# A nanobody against ribosomal protein uL29

The target was uL29, a protein of the large ribosomal subunit, from Gemmatimonadota. The site lay mainly on helices, along a stretch running from E5 to L28 and around M41, T45 and L48, and it mixed acidic side chains with threonines and hydrophobic groups.

Target sequence: MNAQEIRDLTDDEIDVQIETARTELFDLRFRASFEETDTGMIGKTRRLVARLMTIRHERKQVGDTDG

Starting nanobody (VHH): QVQLVESGGGPVEAGGSLRLSCAASGRTASIIATAWFRQAPGKEREFLSVLSATGLIKSIADSVKGRFTMSRDPAKITVYLQMNGLKPEDTAVYYCAAATSYRGGYFTDPEDYDDWGQGTQVTVSS

Backbone model:
């Protein structure tokens, strides 16, 4: 999911994406060793979470300013 | 609100192959998981396969493992179910489903899914 696709999501939808991806990452670390886990996908997912949180933070700053 | 349209079903001889497609439209960026289910007459919907949007959750039901493969196009708007070695017991309506809300777990229950396609009939003759 690229930045443009993320900007098309509502705040609630961004929160769902973050929650789901973080839970998947957390579960993967504890489940360990599901044989076909691609470590490249873990990195991509971490970067996706960072991007989602950046855009969410950006929206909260606009909503928190006297704008 | 994601609209899903399955295609590729039909009659096929035992041992044959079919490739089902599921095209998504609408708010497709909101999808967190896409799955295939099937329902034979008089039975409950059976989970077949799931891919989460991140790709970290991917699984396939033991009953079809080795014969069925789920995949997704690079744009993530179309998912596929490649079905090989088809048997008469695979006769069912095949459904595509998309989740846009998260309820915990691994997306293997029909109740995890918010939007459903109309289904496509697969009939395997002996």
């Amino acid at each position: 999911m690229n930045a443009q696709e993320i900007r098309d999501l509502t705040d609630d939808e961004i929160d769902v994406q973050i929650e789901t991806a973080r839970t998947e990452l957390f579960d993967l670390r504890f489940r360990a060793s599901f044989e076909e886990t691609d470590t490249g996908m873990i990195g991509k997912t971490r970067r996706l979470v960072a991007r989602l949180m950046t855009i969410r933070h950006e929206r909260k700053q606009v909503g928190d300013t006297d704008g | 609100q994601v609209q899903l349209v399955e295609s590729g079903g039909g009659p096929v001889e035992a041992g044959g192959s079919l490739r089902l497609s599921c095209a998504a439209s609408g708010r497709t960026a909101s999808i967190i998981a896409t799955a295939w289910f099937r329902q034979a007459p008089g039975k409950e919907r059976e989970f077949l396969s799931v891919l989460s949007a991140t790709g970290l959750i991917k699984s396939i039901a033991d009953s079809v493992k080795g014969r069925f493969t789920m995949s997704r196009d690079p744009a993530k708007i179309t998912v596929y179910l490649q079905m090989n070695g088809l048997k008469p017991e695979d006769t069912a309506v095949y459904y595509c489903a998309a989740a846009t809300s998260y309820r915990g777990g691994y997306f293997t229950d029909p109740e995890d899914y918010d939007d459903w396609g109309q289904g496509t009939q697969v009939t395997v003759s002996s």

Residues were numbered sequentially along each chain, without an antibody numbering scheme. All structures and binding changes described here were computational predictions rather than experimental observations. Each candidate was made from the current lead, initially the starting nanobody, and compared with it.

## CDR3 beside the target helix

The first candidate carried F107L, which replaced a binder phenylalanine that only grazed the target's T20 and E24. With this change, affinity was predicted to fall, and the lead was kept. The leucine variant had no reliable modelled pose, so its contacts could not be read. The ring may have mattered more than its light contact suggested, perhaps by supporting the shape of CDR3.

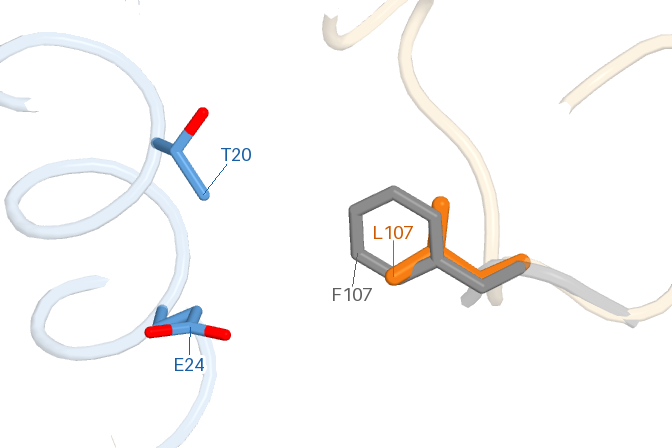
F107L near T20 and E24, with the old side chain in gray, the new one in orange and target residues in blue. These views use one predicted model apiece and draw its polar contacts as dashes; the text goes by what most predictions agree on, which may be fewer bonds.

Y106L changed the neighboring tyrosine, which lay against the target's R31. All told, this variant was predicted to bind about as well as the current lead, and it was not adopted. Leucine only brushed R31, which suggested that the tyrosine's packing there contributed little.

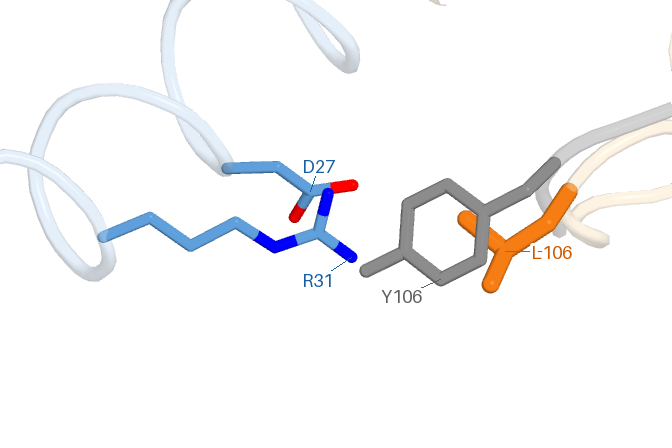
Y106L with target residues D27 and R31.

## CDR1 and the surface around Q17

A29N altered a CDR1 alanine whose backbone formed a hydrogen bond with the target's Q17. Predicted binding improved, and this candidate became the current lead. Asparagine preserved the backbone bond and also rested against the target's E5. The longer, polar side chain probably helped by reaching a patch of surface that a methyl group could not.

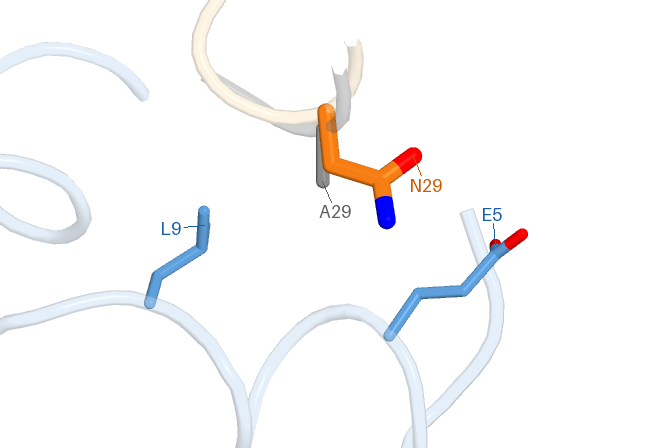
A29N with target residues E5 and L9.

I32F put an aromatic ring in place of an isoleucine that sat against the target's V16 and T20. The binder bearing it was predicted to engage the target far less tightly than the current lead, and it was dropped. No dependable pose emerged. A plausible reading was that the space against the helix could not hold a large, rigid ring.

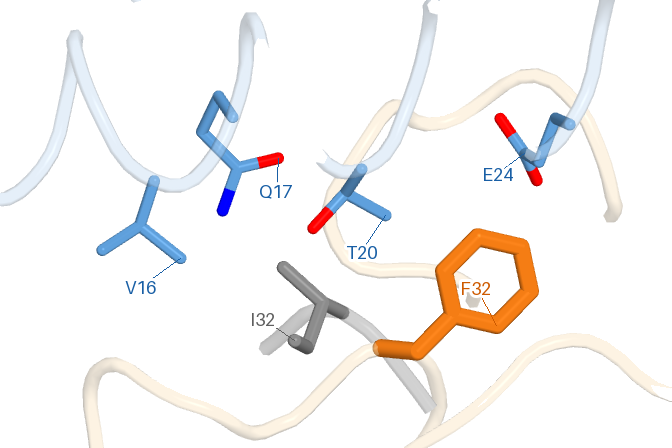
I32F with target residues V16, Q17, T20 and E24.

I31V shortened a binder residue that, like position 29, bonded to the target's Q17 through its backbone. One would have expected this variant, from the calculations, to bind about as tightly as the current lead, which stayed in place. Valine retained only a glancing contact with Q17. Neither the extra carbon of isoleucine nor that hydrogen bond appeared to count for much.

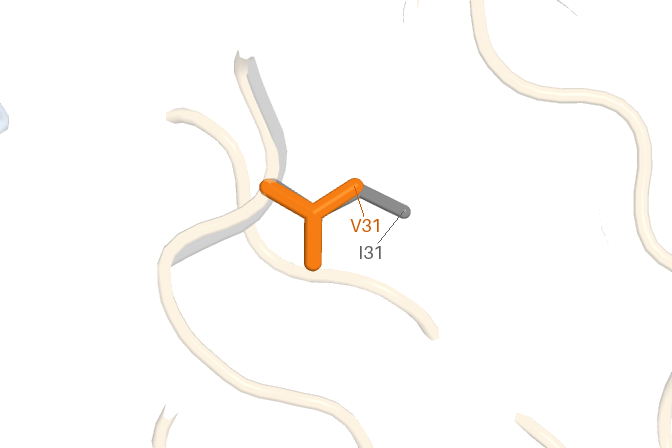
I31V, with no target residue close enough to be drawn.

I32T returned to the isoleucine lying on V16 and T20, this time with a smaller, polar replacement. This form of the binder gripped the target about as tightly in the prediction, and I32 was retained. Threonine still met T20 but no longer V16. Elsewhere, the binder's Y106 gained contact with D27, while N29 lost its backbone bond to Q17, and these shifts may have offset one another. Together with I32F, the result suggested that this position tolerated a small branched residue much better than added bulk.

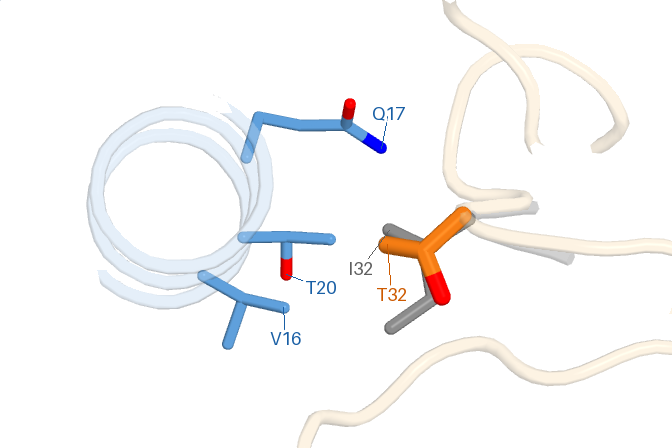
I32T with target residues V16, Q17 and T20.

## CDR2 and the surface around E24

L56V trimmed a CDR2 leucine that reached across the target's E24, L25, L28, M41, I42 and T45. Affinity was predicted to increase, and the candidate became the current lead, now A29N/L56V. Valine stayed on E24, L28 and M41 but gave up the rest, and the binder's T54 also came away from T45. Contact loss alone could not explain a gain. Possibly the shorter side chain let the loop settle more comfortably against this largely hydrophobic patch.

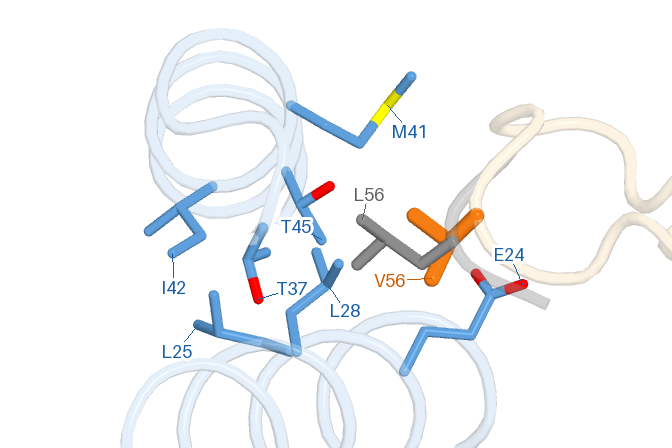
L56V with target residues including E24, L25, L28, M41, I42 and T45.

T54H replaced a binder threonine that both lay against the target's E24 and formed a hydrogen bond with it. Overall, the variant was predicted to bind more weakly, and it was set aside. Histidine left E24, touching the target's M1 and L48 and bonding to Q17 instead. These new partners apparently did not make up for losing a short hydroxyl side chain well placed for the glutamate.

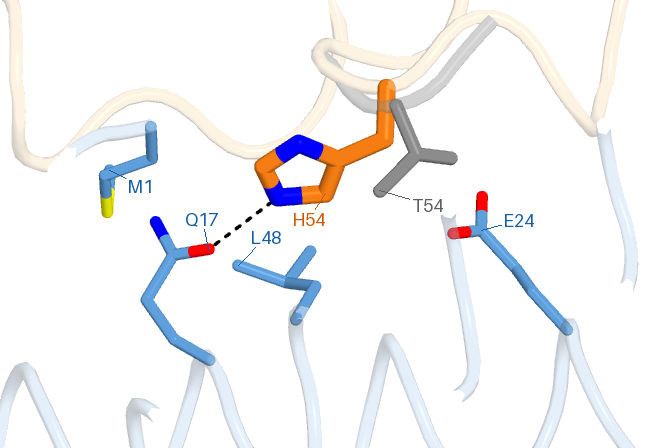
T54H with target residues M1, Q17, E24 and L48.

S52D changed the nearby serine, which was also hydrogen-bonded to the target's E24. Predicted binding deteriorated sharply, so the serine stayed. The variant could not be placed on the target with confidence, but chemistry offered a likely cause. A serine hydroxyl can donate a hydrogen bond to a carboxylate, whereas aspartate normally cannot and would bring a second negative charge close to E24.

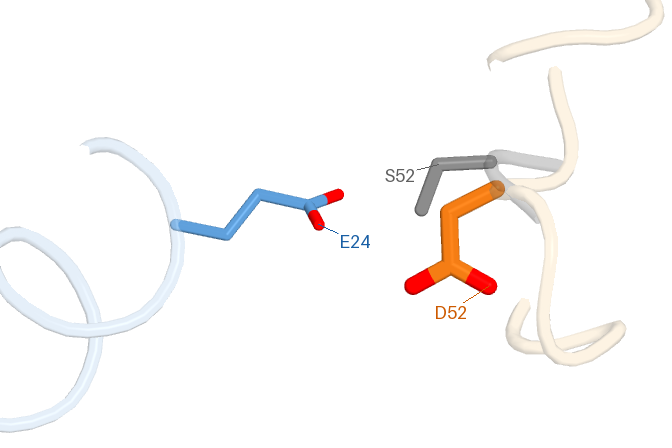
S52D, overlaid on the earlier design's pose, with target residue E24.

## CDR2 and CDR3 along the helix from T20 to D27

Y106R revisited the CDR3 tyrosine, which in the current lead formed a hydrogen bond with the target's D27. The binder bearing arginine was computed to engage the target about as tightly as before, and the change was not kept. Arginine made a salt bridge with D27. The cost of taking charged groups out of water, or the nearness of the target's R31, may have cancelled its benefit. With leucine also tolerated, position 106 appeared undemanding.

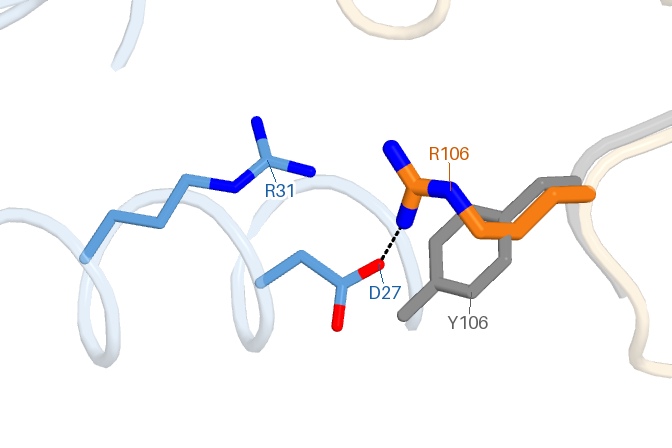
Y106R with target residues D27 and R31.

T54F exchanged the CDR2 threonine bonded to E24 for phenylalanine. This variant was expected to bind far more weakly than the current lead, and it was discarded. The ring spread over the target's T20, A21, E24 and L48 but could not supply the hydrogen bond, and the binder's Y102 lost its contact with T20. As with histidine, a larger side chain found new neighbors while giving up the bond to E24, which pointed to that bond, a compact fit, or both as the requirement.

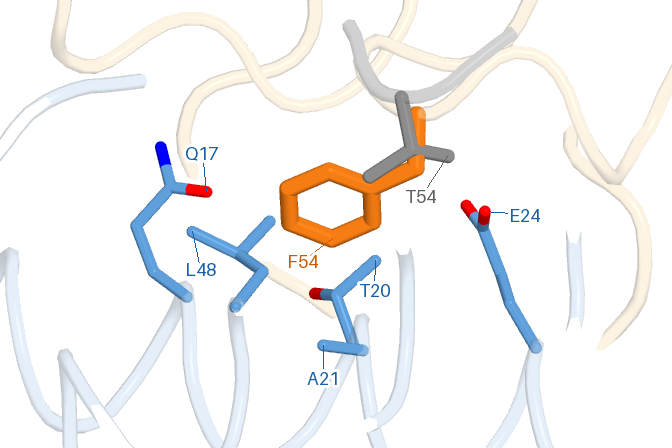
T54F with target residues Q17, T20, A21, E24 and L48.

I57F enlarged a CDR2 isoleucine that touched only the target's E24. The phenylalanine form gripped the target more tightly in the prediction and became the current lead, A29N/L56V/I57F. The new residue lay across T23, E24 and D27, and its backbone formed a hydrogen bond with E24. Polar side chains still present carbon surfaces, and a flat ring covering them along a turn of helix, together with the added bond, probably accounted for the gain.

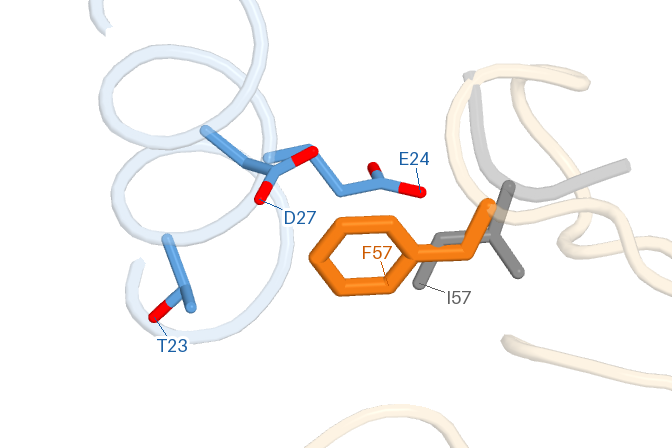
I57F with target residues T23, E24 and D27.

F107A removed the ring from the CDR3 phenylalanine, which by then rested on the target's T20. In the absence of that ring, affinity was predicted to drop steeply, and F107 was retained. Again, no trustworthy pose was found. Leucine had cost less than alanine, although in an earlier lead, a pattern consistent with a need for hydrophobic bulk, whether to cover T20 or to brace the loop.

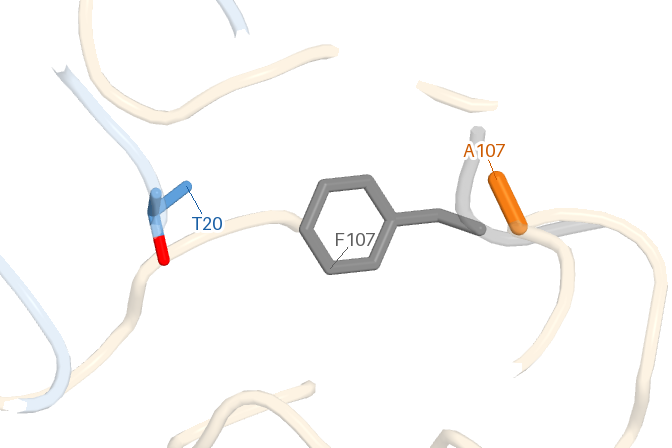
F107A, overlaid on the earlier design's pose, with target residue T20.

## The loops flanking T23 and E24

F57P substituted proline for the binder phenylalanine that covered T23, E24 and D27 and bonded to E24 through its backbone. On balance, the variant was predicted to bind much more weakly, and the current lead stood. Its position on the target was uncertain. Proline lacks both a broad aromatic face and a backbone NH, and it restricts the chain's shape, so any of these could have been responsible.

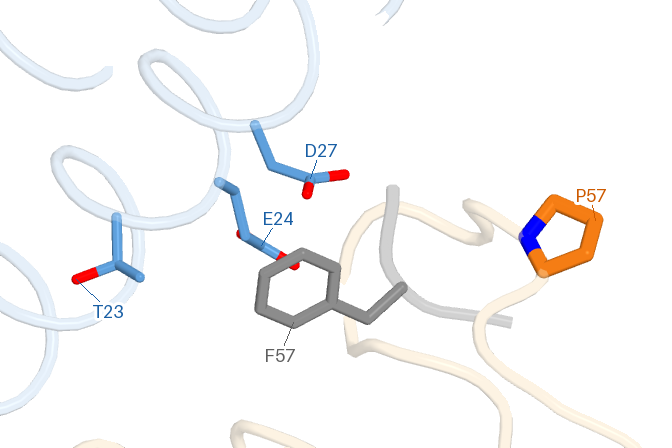
F57P, overlaid on the earlier design's pose, with target residues T23, E24 and D27.

V56L restored the original leucine, now next to F57, in place of the valine touching the target's E24, L28 and M41. Computed binding fell far below that of the current lead, so valine was kept. Leucine recovered L25, I42 and T45, the binder's T54 returned to T45, and I31 regained its backbone bond to Q17. However, F57 lost T23, D27 and its backbone bond to E24. Leucine seemed to hold the binder in its earlier seating, at the expense of F57. Valine had been favored beside isoleucine too, but the gap was wider beside phenylalanine, suggesting that the two positions worked together.

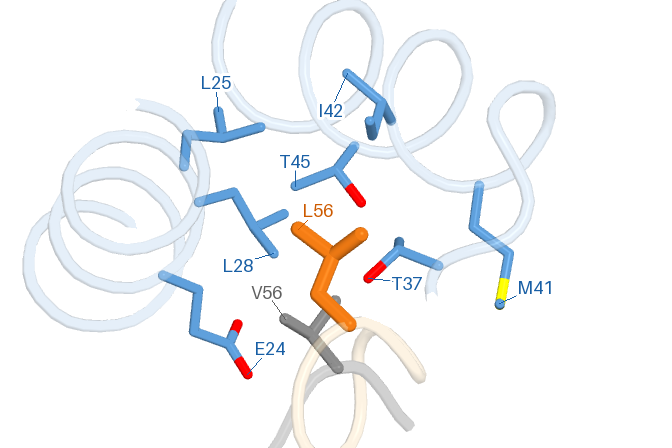
V56L with target residues including E24, L25, L28, M41, I42 and T45.

Y102N replaced a CDR3 tyrosine that stretched over the target's E19, T20 and T23. The binder bearing asparagine was predicted to engage the target far less tightly, and it was not taken forward. Asparagine still touched E19 and formed a hydrogen bond with T20, but it did not reach T23. The binder also lost the bonds from the F57 backbone to E24 and from Y106 to D27. The broad ring had probably steadied the wider interface in a way that a small polar group could not.

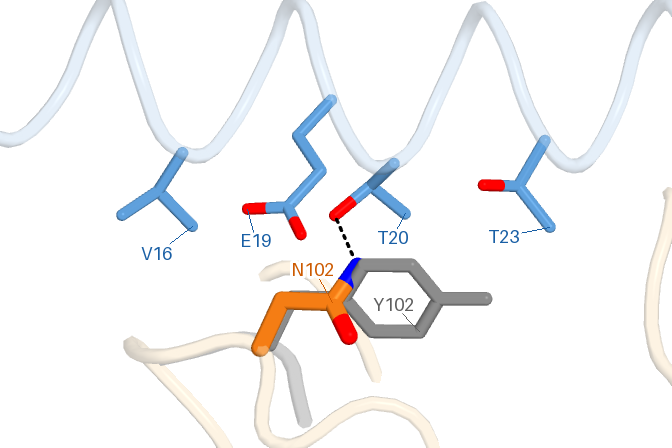
Y102N with target residues V16, E19, T20 and T23.

## The assembled interface

The best design overall was A29N/L56V/I57F. It was predicted to bind far better than the starting nanobody, and its interface was modelled with confidence.

Final sequence: QVQLVESGGGPVEAGGSLRLSCAASGRTNSIIATAWFRQAPGKEREFLSVLSATGVFKSIADSVKGRFTMSRDPAKITVYLQMNGLKPEDTAVYYCAAATSYRGGYFTDPEDYDDWGQGTQVTVSS

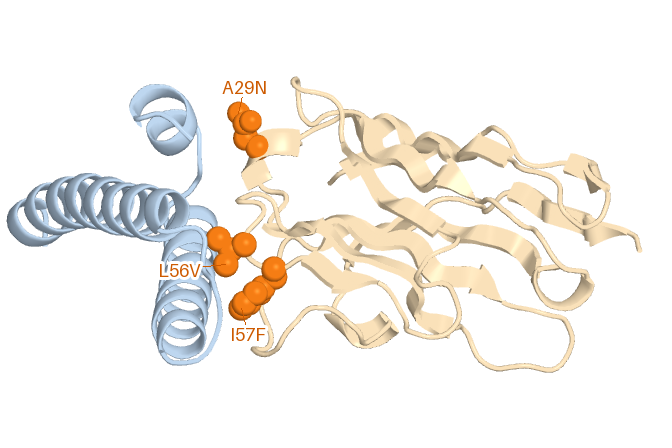
The whole final complex, with the target in pale blue, the binder in pale orange and side chains differing from the start as orange spheres.

The predictions favored a binder that surrounded the target's E24 with hydrogen bonds, from the small hydroxyl side chains of S52 and T54 and from the backbone of F57. They also favored aromatic rings along the same helix: Y102 over E19, T20 and T23, F107 at T20, and F57 over T23, E24 and D27. At binder position 56, compact valine suited the target's L28 and M41 better than leucine, despite touching less.

In CDR1, position 32 called for a modest branched side chain, isoleucine or threonine, near the target's T20. N29 was preferred to alanine, although its contacts with E5 and Q17 did not persist in the final model, leaving its role uncertain. The binder's R27 formed a salt bridge with E13 and S30 lay against it, but neither was varied. Positions 31 and 106 accepted the substitutions tried.

The predictions argued against a negative charge at binder position 52, rings at 32 or 54, leucine at 56, proline at 57, and smaller, non-aromatic residues at 102 or 107.